# Designing a minibinder for dynactin subunit 5

The target is dynactin subunit 5 from Dothideomycetes.

Target sequence: MSRPSASSARRTQKSEYIETDTGNKISRRSRIEGKANIMLGGKTVIMGGAIIRGDLTKEPERTADGKLAKTTTAIVVGRGTIICSDVIIRPPMRMTRGQMSFYQLRIGDNVFIGPGTHVSALSISSNVHIGPGCILSPFCIIKENCKIMAGSVLPHSMVVPTNSLVAGNPAQIVGELGDGWGQGGGGEGEEWVEGGDLRSLVRSIR

Starting binder: YPYEQDVNDLPSGISPRDAFERRARRAIANGAPRSVVEEVVARFDSEDDAEFKAFLERVARKFGLDDFVQSALWLYEFAR

Computed backbone of the complex, before any changes:
């Protein structure tokens, strides 16, 4: 719901965020490395203090004619995703025969990543809510419609099945969510979108 | 993954350095060369990221300690 306008009283807030052609809002106070290797799906927010390590990619291989192959995208973020303050997104790495290799980190649509969370997952699917202060260790795979409760620490390579409620350190699946929970219903009296309160904030950012 | 449990130390207030030292002791107990592991620990606070990462790659290549080096890098990144 719009307020009586993005009036002059909000002018100091306008300079903090850069808006892309597809509606993404990126805080000028975020640290985004390797921008050429990062894709955003649109209407996605990156808040201040977030660190996005798109510079961490696999080293390009030479083609048969000796030229360097094109680099792959290091981090893919879908549409309508919210990356809160001080979140760190860092692609997972594997050491093989003394060589470091970083793997693509994929984040789906309508994902909420709470403040201070560290993400080194291989993938986070759509309609996932991750609370503040979580650690998603390398190569975690989080399927659709999951809630990761605040402070959870997912061990290396944990797979979180669709519709899971996850909590703890080490994190465990402690419950199951109804279908459609993450799309704005959450079920019984809670709306995942209203619980975030960020849609109003996103609309007010100029 | 051999060191996955060690990642869980950080939220209980253990510093990345202390968490890594615990992993280092475990690696030595499991047969990793003590002098090599101790050198990695000594360099954990390096401010030269590129030099430290190159050192870790040499350690992994020369001594076959890929998993230990992977843990070191993981925790080093948290400390930065």
């Amino acid at each position: 719901m719009s307020r009586p306008s993005a009036s002059s009283a909000r002018r100091t807030q306008k300079s903090e965020y850069i808006e892309t052609d597809t509606g993404n809002k990126i805080s000028r106070r975020s640290r985004i490395e390797g921008k050429a290797n990062i894709m955003l799906g649109g209407k996605t927010v990156i808040m201040g203090g977030a660190i996005i390590r798109g510079d961490l990619t696999k080293e390009p291989e030479r083609t048969a004619d000796g030229k360097l192959a094109k680099t792959t995208t290091a981090i893919v973020v879908g549409r309508g995703t919210i990356i809160c303050s001080d979140v760190i997104i860092r692609p997972p790495m594997r050491m093989t025969r003394g060589q470091m290799s970083f793997y693509q980190l994929r984040i789906g649509d309508n994902v909420f990543i709470g403040p201070g969370t560290h993400v080194s997952a291989l993938s986070i699917s759509s309609n996932v809510h991750i609370g503040p202060g979580c650690i998603l260790s390398p190569f975690c795979i989080i399927k659709e419609n999951c809630k990761i409760m605040a402070g959870s620490v997912l061990p290396h390579s944990m797979v979180v099945p669709t519709n899971s409620l996850v909590a703890g350190n080490p994190a465990q699946i402690v419950g199951e969510l109804g279908d459609g929970w993450g799309q704005g219903g959450g079920g019984e009296g809670e709306e995942w979108v209203e619980g975030g309160d960020l849609r109003s904030l996103v609309r007010s950012i100029r | 993954y051999p060191y996955e449990q060690d990642v869980n130390d950080l939220p209980s207030g253990i510093s990345p350095r202390d968490a890594f030292e615990r992993r280092a002791r475990r690696a030595i107990a499991n047969g990793a060369p003590r002098s090599v592991v101790e050198e990695v620990v000594a360099r954990f606070d390096s401010e030269d990221d590129a030099e430290f990462k190159a050192f870790l790659e040499r350690v992994a290549r020369k001594f076959g300690l890929d998993d230990f080096v992977q843990s070191a890098l993981w925790l080093y990144e948290f400390a930065r």

Every structure and outcome here is a model's prediction, not an experimental measurement.

## Candidate 1

Q: Can a binder carrying L10M, E57F and E77D out-bind the starting design?

A: No, it is predicted to fall short. Originally, binder L10 (helix 1) touches target I135, E57 (helix 4) meets target M95 and M100, and E77 (helix 5) forms a salt bridge with target R53. The variant has no reliable placement. F57 cannot keep glutamate's hydrogen bond to the M100 backbone, but any of the substitutions could be responsible.

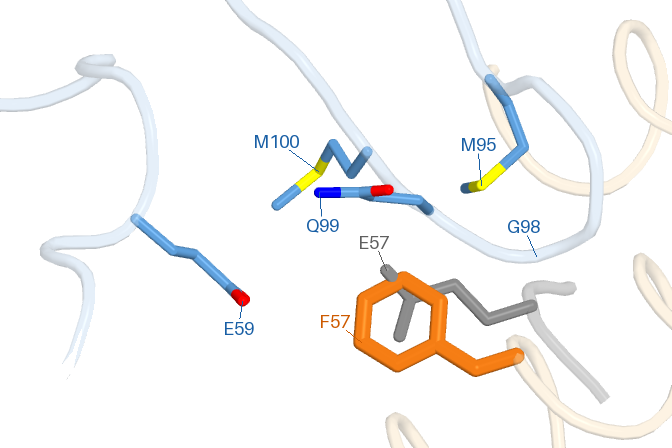
E57F beside target M95, G98 and M100, with the old side chain gray, the new one orange and target residues blue. These views use one predicted model apiece and draw its polar contacts as dashes; only those that persist from model to model count as bonds in the text.

## Candidate 2

Q: If I introduce N8F, E57W and W74S, does predicted binding go down?

A: Yes, it drops, and the model cannot place the binder with confidence. Binder N8 (helix 1) originally meets target N169 and P170, while W74 (helix 5) covers target S120, S137 and P138. Serine gives up that broad ring, a plausible cost, though the new aromatics at 8 and 57 may also matter.

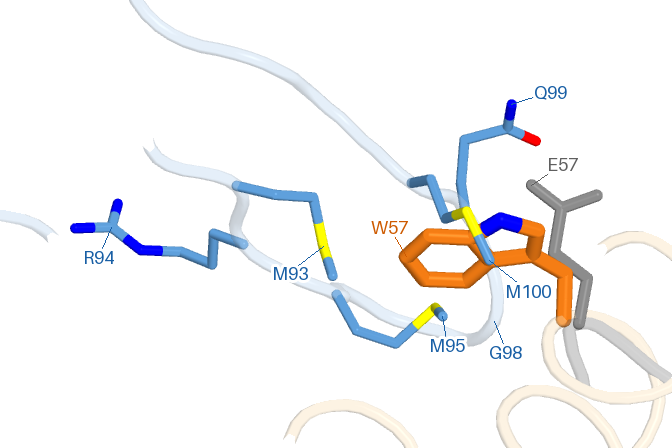
E57W, laid onto the earlier pose, near target M95, G98 and M100.

## Candidate 3

Q: What would you expect P11A to do to binding strength?

A: Probably weaken it. Binder P11, in helix 1, rests against target I135 and V153, whereas alanine leaves the pose uncertain. The proline ring may supply useful nonpolar contact or shape the local backbone.

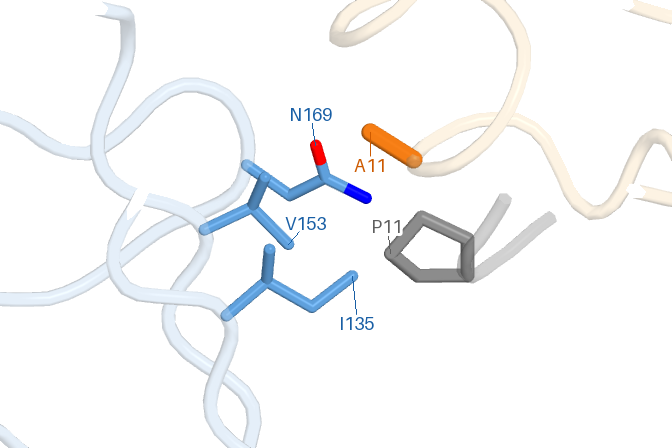
P11A with target I135, V153 and N169.

## Candidate 4

Q: Does the N8Q, A60W, Q70Y variant hold the target more tightly?

A: Seemingly not; its predicted grip loosens, and no dependable pose emerges. In the starting binder, A60 (helix 4) touches target M95, and Q70 (helix 5) hydrogen-bonds to the backbone of target M93 and M95. Large rings could crowd this strand, but their effects cannot be separated from N8Q.

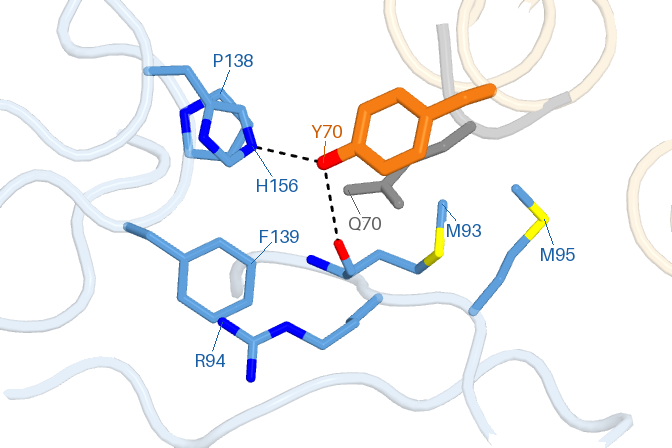
Q70Y with target M93, R94 and M95.

## Candidate 5

Q: Can the N8I variant out-bind the best design so far?

A: No, the prediction is about a tie. Like asparagine, binder I8 touches target P170 and makes a backbone hydrogen bond with target N169, so the amide side chain appears dispensable. Elsewhere, binder L10, P11 and Q70 each lose some contact. The starting design stays.

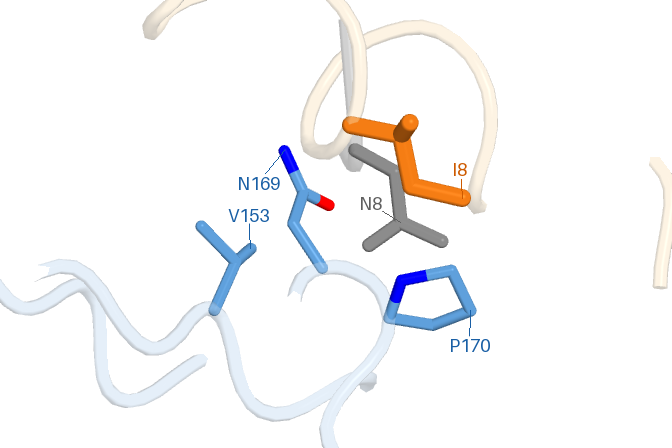
N8I with target V153, N169 and P170.

## Candidate 6

Q: If I introduce D66F, does predicted binding go down?

A: Yes, it drops, and the binder's position becomes unclear. Binder D66, in helix 5, lies against target M95 and T96 and hydrogen-bonds to the backbone of the R97–G98 loop. A carboxylate can accept bonds from backbone NH groups and a phenyl ring cannot, which likely explains the loss.

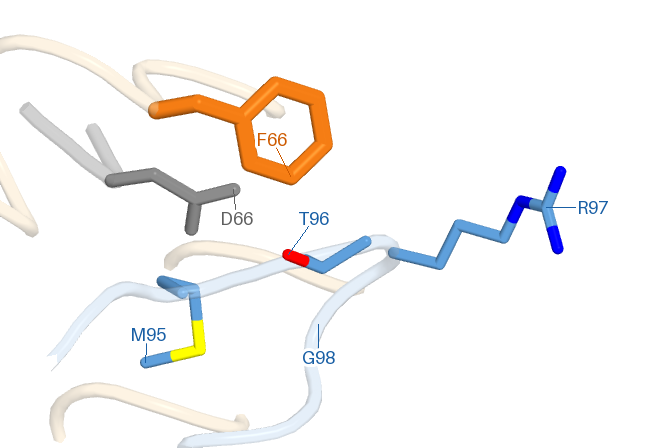
D66F with target M95, T96, R97 and G98.

## Candidate 7

Q: What would you expect E4I, N8L and A60G to do to binding strength?

A: Probably weaken it; the modelled complex is unreliable. Binder E4, in helix 1, originally only grazes target H156, and position 8 has already tolerated isoleucine. Glycine at 60 removes the methyl group that meets target M95 and may destabilize helix 4, though it is not tested alone.

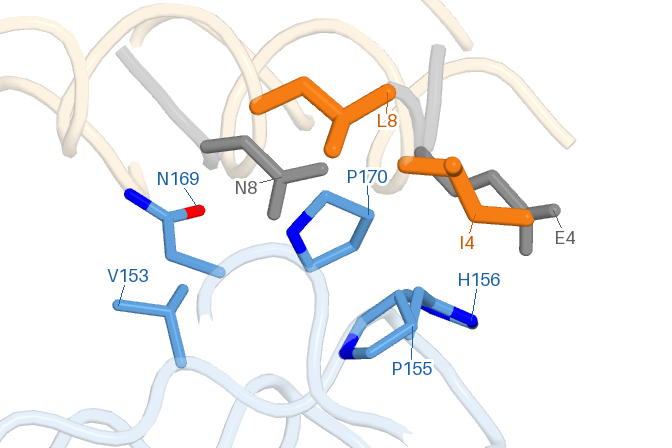
N8L and E4I with target V153, P155, H156, N169 and P170.

## Candidate 8

Q: Does the Q70E variant hold the target more tightly?

A: Seemingly yes, according to the model. Binder E70 keeps the hydrogen bond to the target M95 backbone, gives up glutamine's contacts with M93, and now lies against R94 and M95. A negative charge may suit this arginine-bearing strand, although no salt bridge appears. This becomes the best design so far.

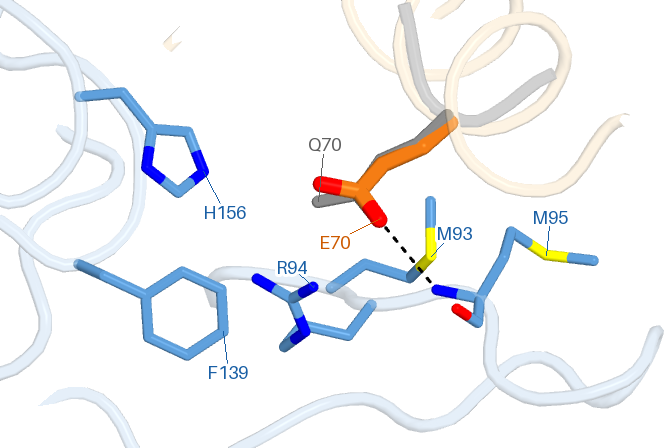
Q70E with target M93, R94 and M95.

## Candidate 9

Q: Can adding V7F out-bind the Q70E design?

A: No, it roughly ties in predicted binding. Binder V7, in helix 1, sits against target I135, while phenylalanine merely brushes S137, P138 and V153. The extra bulk apparently finds no snug fit, and valine stays.

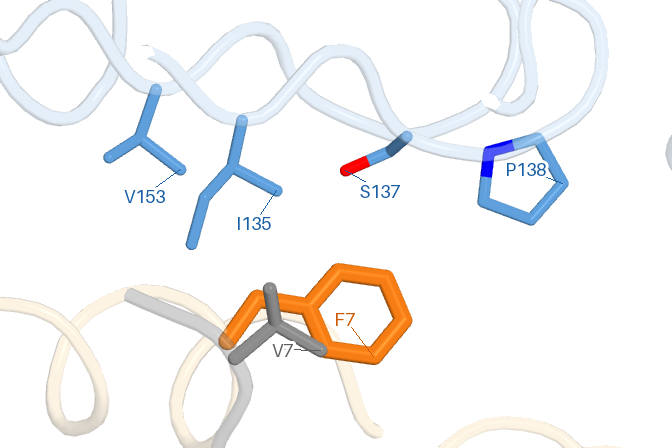
V7F with target I135, S137, P138 and V153.

## Candidate 10

Q: If I introduce K53F, R61Y and E70L, does predicted binding go down?

A: Yes, it drops sharply, leaving no trustworthy pose. In helix 4, binder K53 had touched target M100, close to the like-charged target R53, and binder R61 had skimmed target R97 and G98. Leucine at 70 can offer neither glutamate's charge nor its hydrogen bond to target M95. That is a likely cost, but the aromatics may contribute.

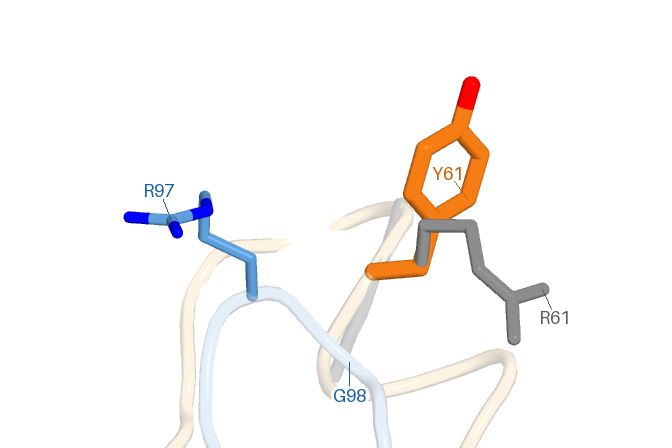
R61Y, laid onto the earlier pose, with target R97 and G98.

## Candidate 11

Q: What would you expect D66H, E77N and F78Y to do to binding strength?

A: Probably weaken it greatly; the model settles on no convincing arrangement. These helix 5 substitutions remove the carboxylate that binds the target R97–G98 loop, remove the charge paired with target R53, and add a hydroxyl to the ring touching target H118 and I135. D66F makes position 66 a suspect, without clearing the others.

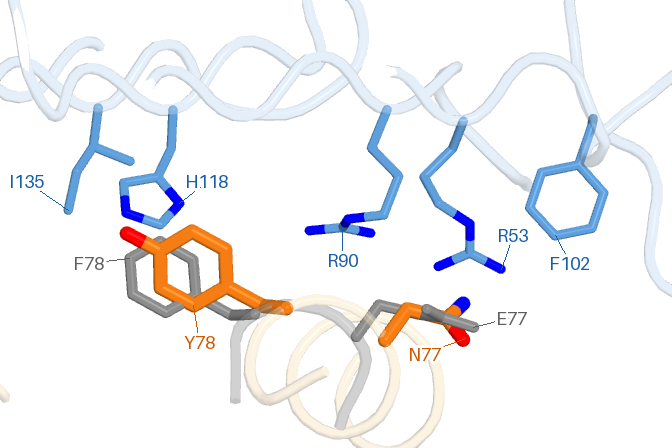
F78Y and E77N, laid onto the earlier pose, with target R53, R90, H118 and I135.

## Candidate 12

Q: Does the E57Q variant hold the target more tightly?

A: Seemingly not; its predicted grip stays similar. Binder Q57 still touches target M100, but its hydrogen bond moves from the M100 backbone to that of G98, and binder A60 regains contact with target M95. The negative charge at 57 therefore seems unnecessary. The Q70E design remains the best so far.

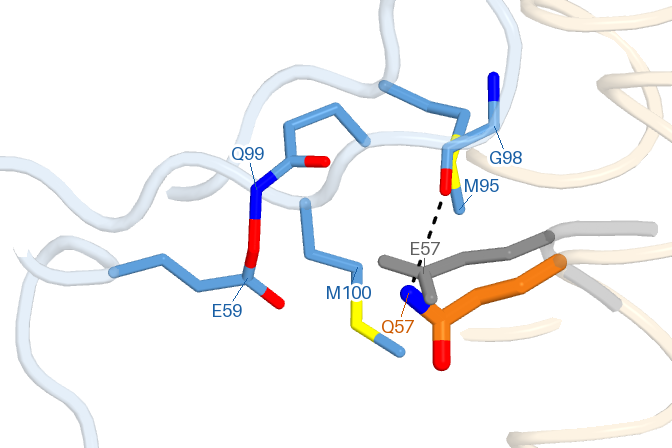
E57Q with target M95, G98 and M100.

## Candidate 13

Q: Can the E4Y, K53R, E57Q variant out-bind the best design so far?

A: Yes, it is predicted to. Where binder E4 touched target P155, tyrosine reaches V153, N169 and P170 and hydrogen-bonds to N169, including its backbone. Binder R53 keeps lysine's contact with target M100 and remains near target R53, but adds a salt bridge to target D55 and contact with L56. Binder Q57 touches M100 without the hydrogen bond.

Elsewhere, binder D49 pairs with target R53, while binder R80 comes close to the like-charged target R31 and R53. Since E57Q alone makes little difference, the tyrosine, the arginine or both probably supply the gain. All three substitutions are carried forward.

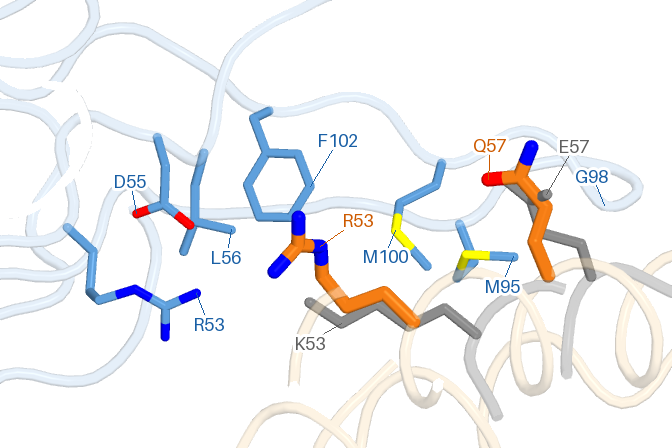
K53R and E57Q with target R53, D55, L56, M100 and F102.

## Candidate 14

Q: If I now introduce E77Q, does predicted binding go down?

A: No, it goes up. Binder E77 had salt bridges with target R53 and R90; glutamine loses them but stays against R90 and gains a backbone hydrogen bond with it. Binder W74 now reaches R90 too, and binder Q57 bonds to the target M100 backbone. Binder R80 trades its like-charge encounters for a backbone hydrogen bond with target R31. These adjustments may outweigh the lost charge pairs, and E77Q is kept.

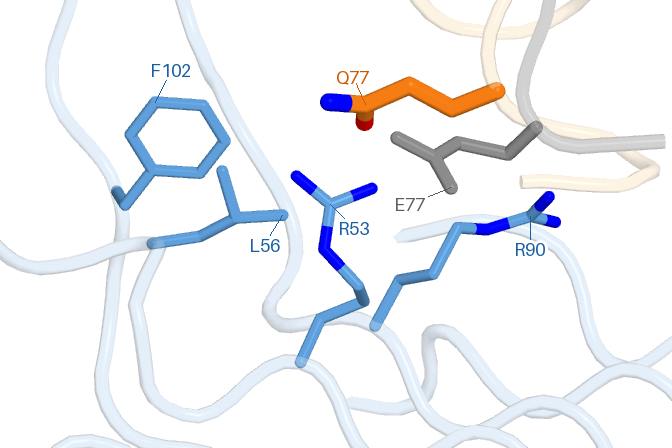
E77Q with target R53, L56, R90 and F102.

## Candidate 15

Q: What would you expect V7F, D49E and L73F to do to binding strength?

A: Probably weaken it. Binder F7 touches target V153 in place of I135, and E49 (helix 4) preserves the salt bridge with target R53. Binder L73 (helix 5) nestles among target M93, M100 and F102, whereas phenylalanine loses M100.

Binder D66 gains contact with target T96, but binder R53, W74 and R80 lose links to target L56, R90 and R31, respectively. V7F alone was about neutral in an earlier design, so L73F is a plausible but unproven cause. None of these substitutions is kept.

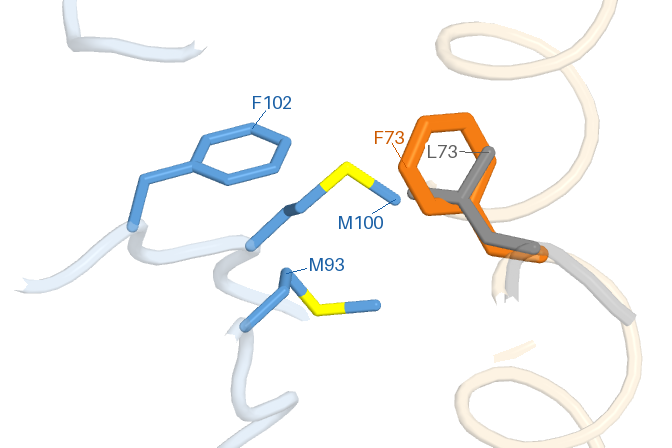
L73F with target M93, M100 and F102.

## What the target wants

The overall best is candidate 14, carrying E4Y, K53R, E57Q, Q70E and E77Q. It is predicted to bind far better than the starting design, with a confidently modelled interface.

Final binder: YPYYQDVNDLPSGISPRDAFERRARRAIANGAPRSVVEEVVARFDSEDDAEFRAFLQRVARKFGLDDFVESALWLYQFAR

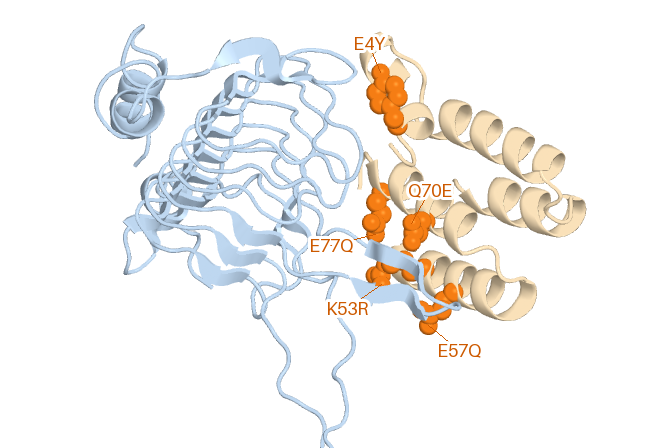
The final complex, with the target pale blue, the binder pale orange and the side chains that differ from the start as orange spheres.

The predictions favor a helix 5 that combines hydrogen bonding with nonpolar contact. Acidic binder D66 and E70 engage the target backbone from M95 to G98, and neutral Q77 does better than glutamate beside target R90. Binder V69 and L73 meet the target's methionine-rich strands, while W74 and F78 cover the loops around H118, I135 and P138.

In helix 4, the favored design has an acid at 49 for target R53, arginine at 53 for target D55, and a hydrogen-bonding side chain at 57 near target M100. In helix 1, it has tyrosine at 4 for target N169, with V7 and P11 against target I135.

The predictions argue most directly against phenylalanine at binder position 66 and alanine at 11. Aromatics at 57, 70 or 73, shorter side chains at 77, and loss of W74 also merit caution, but they appear only alongside other substitutions.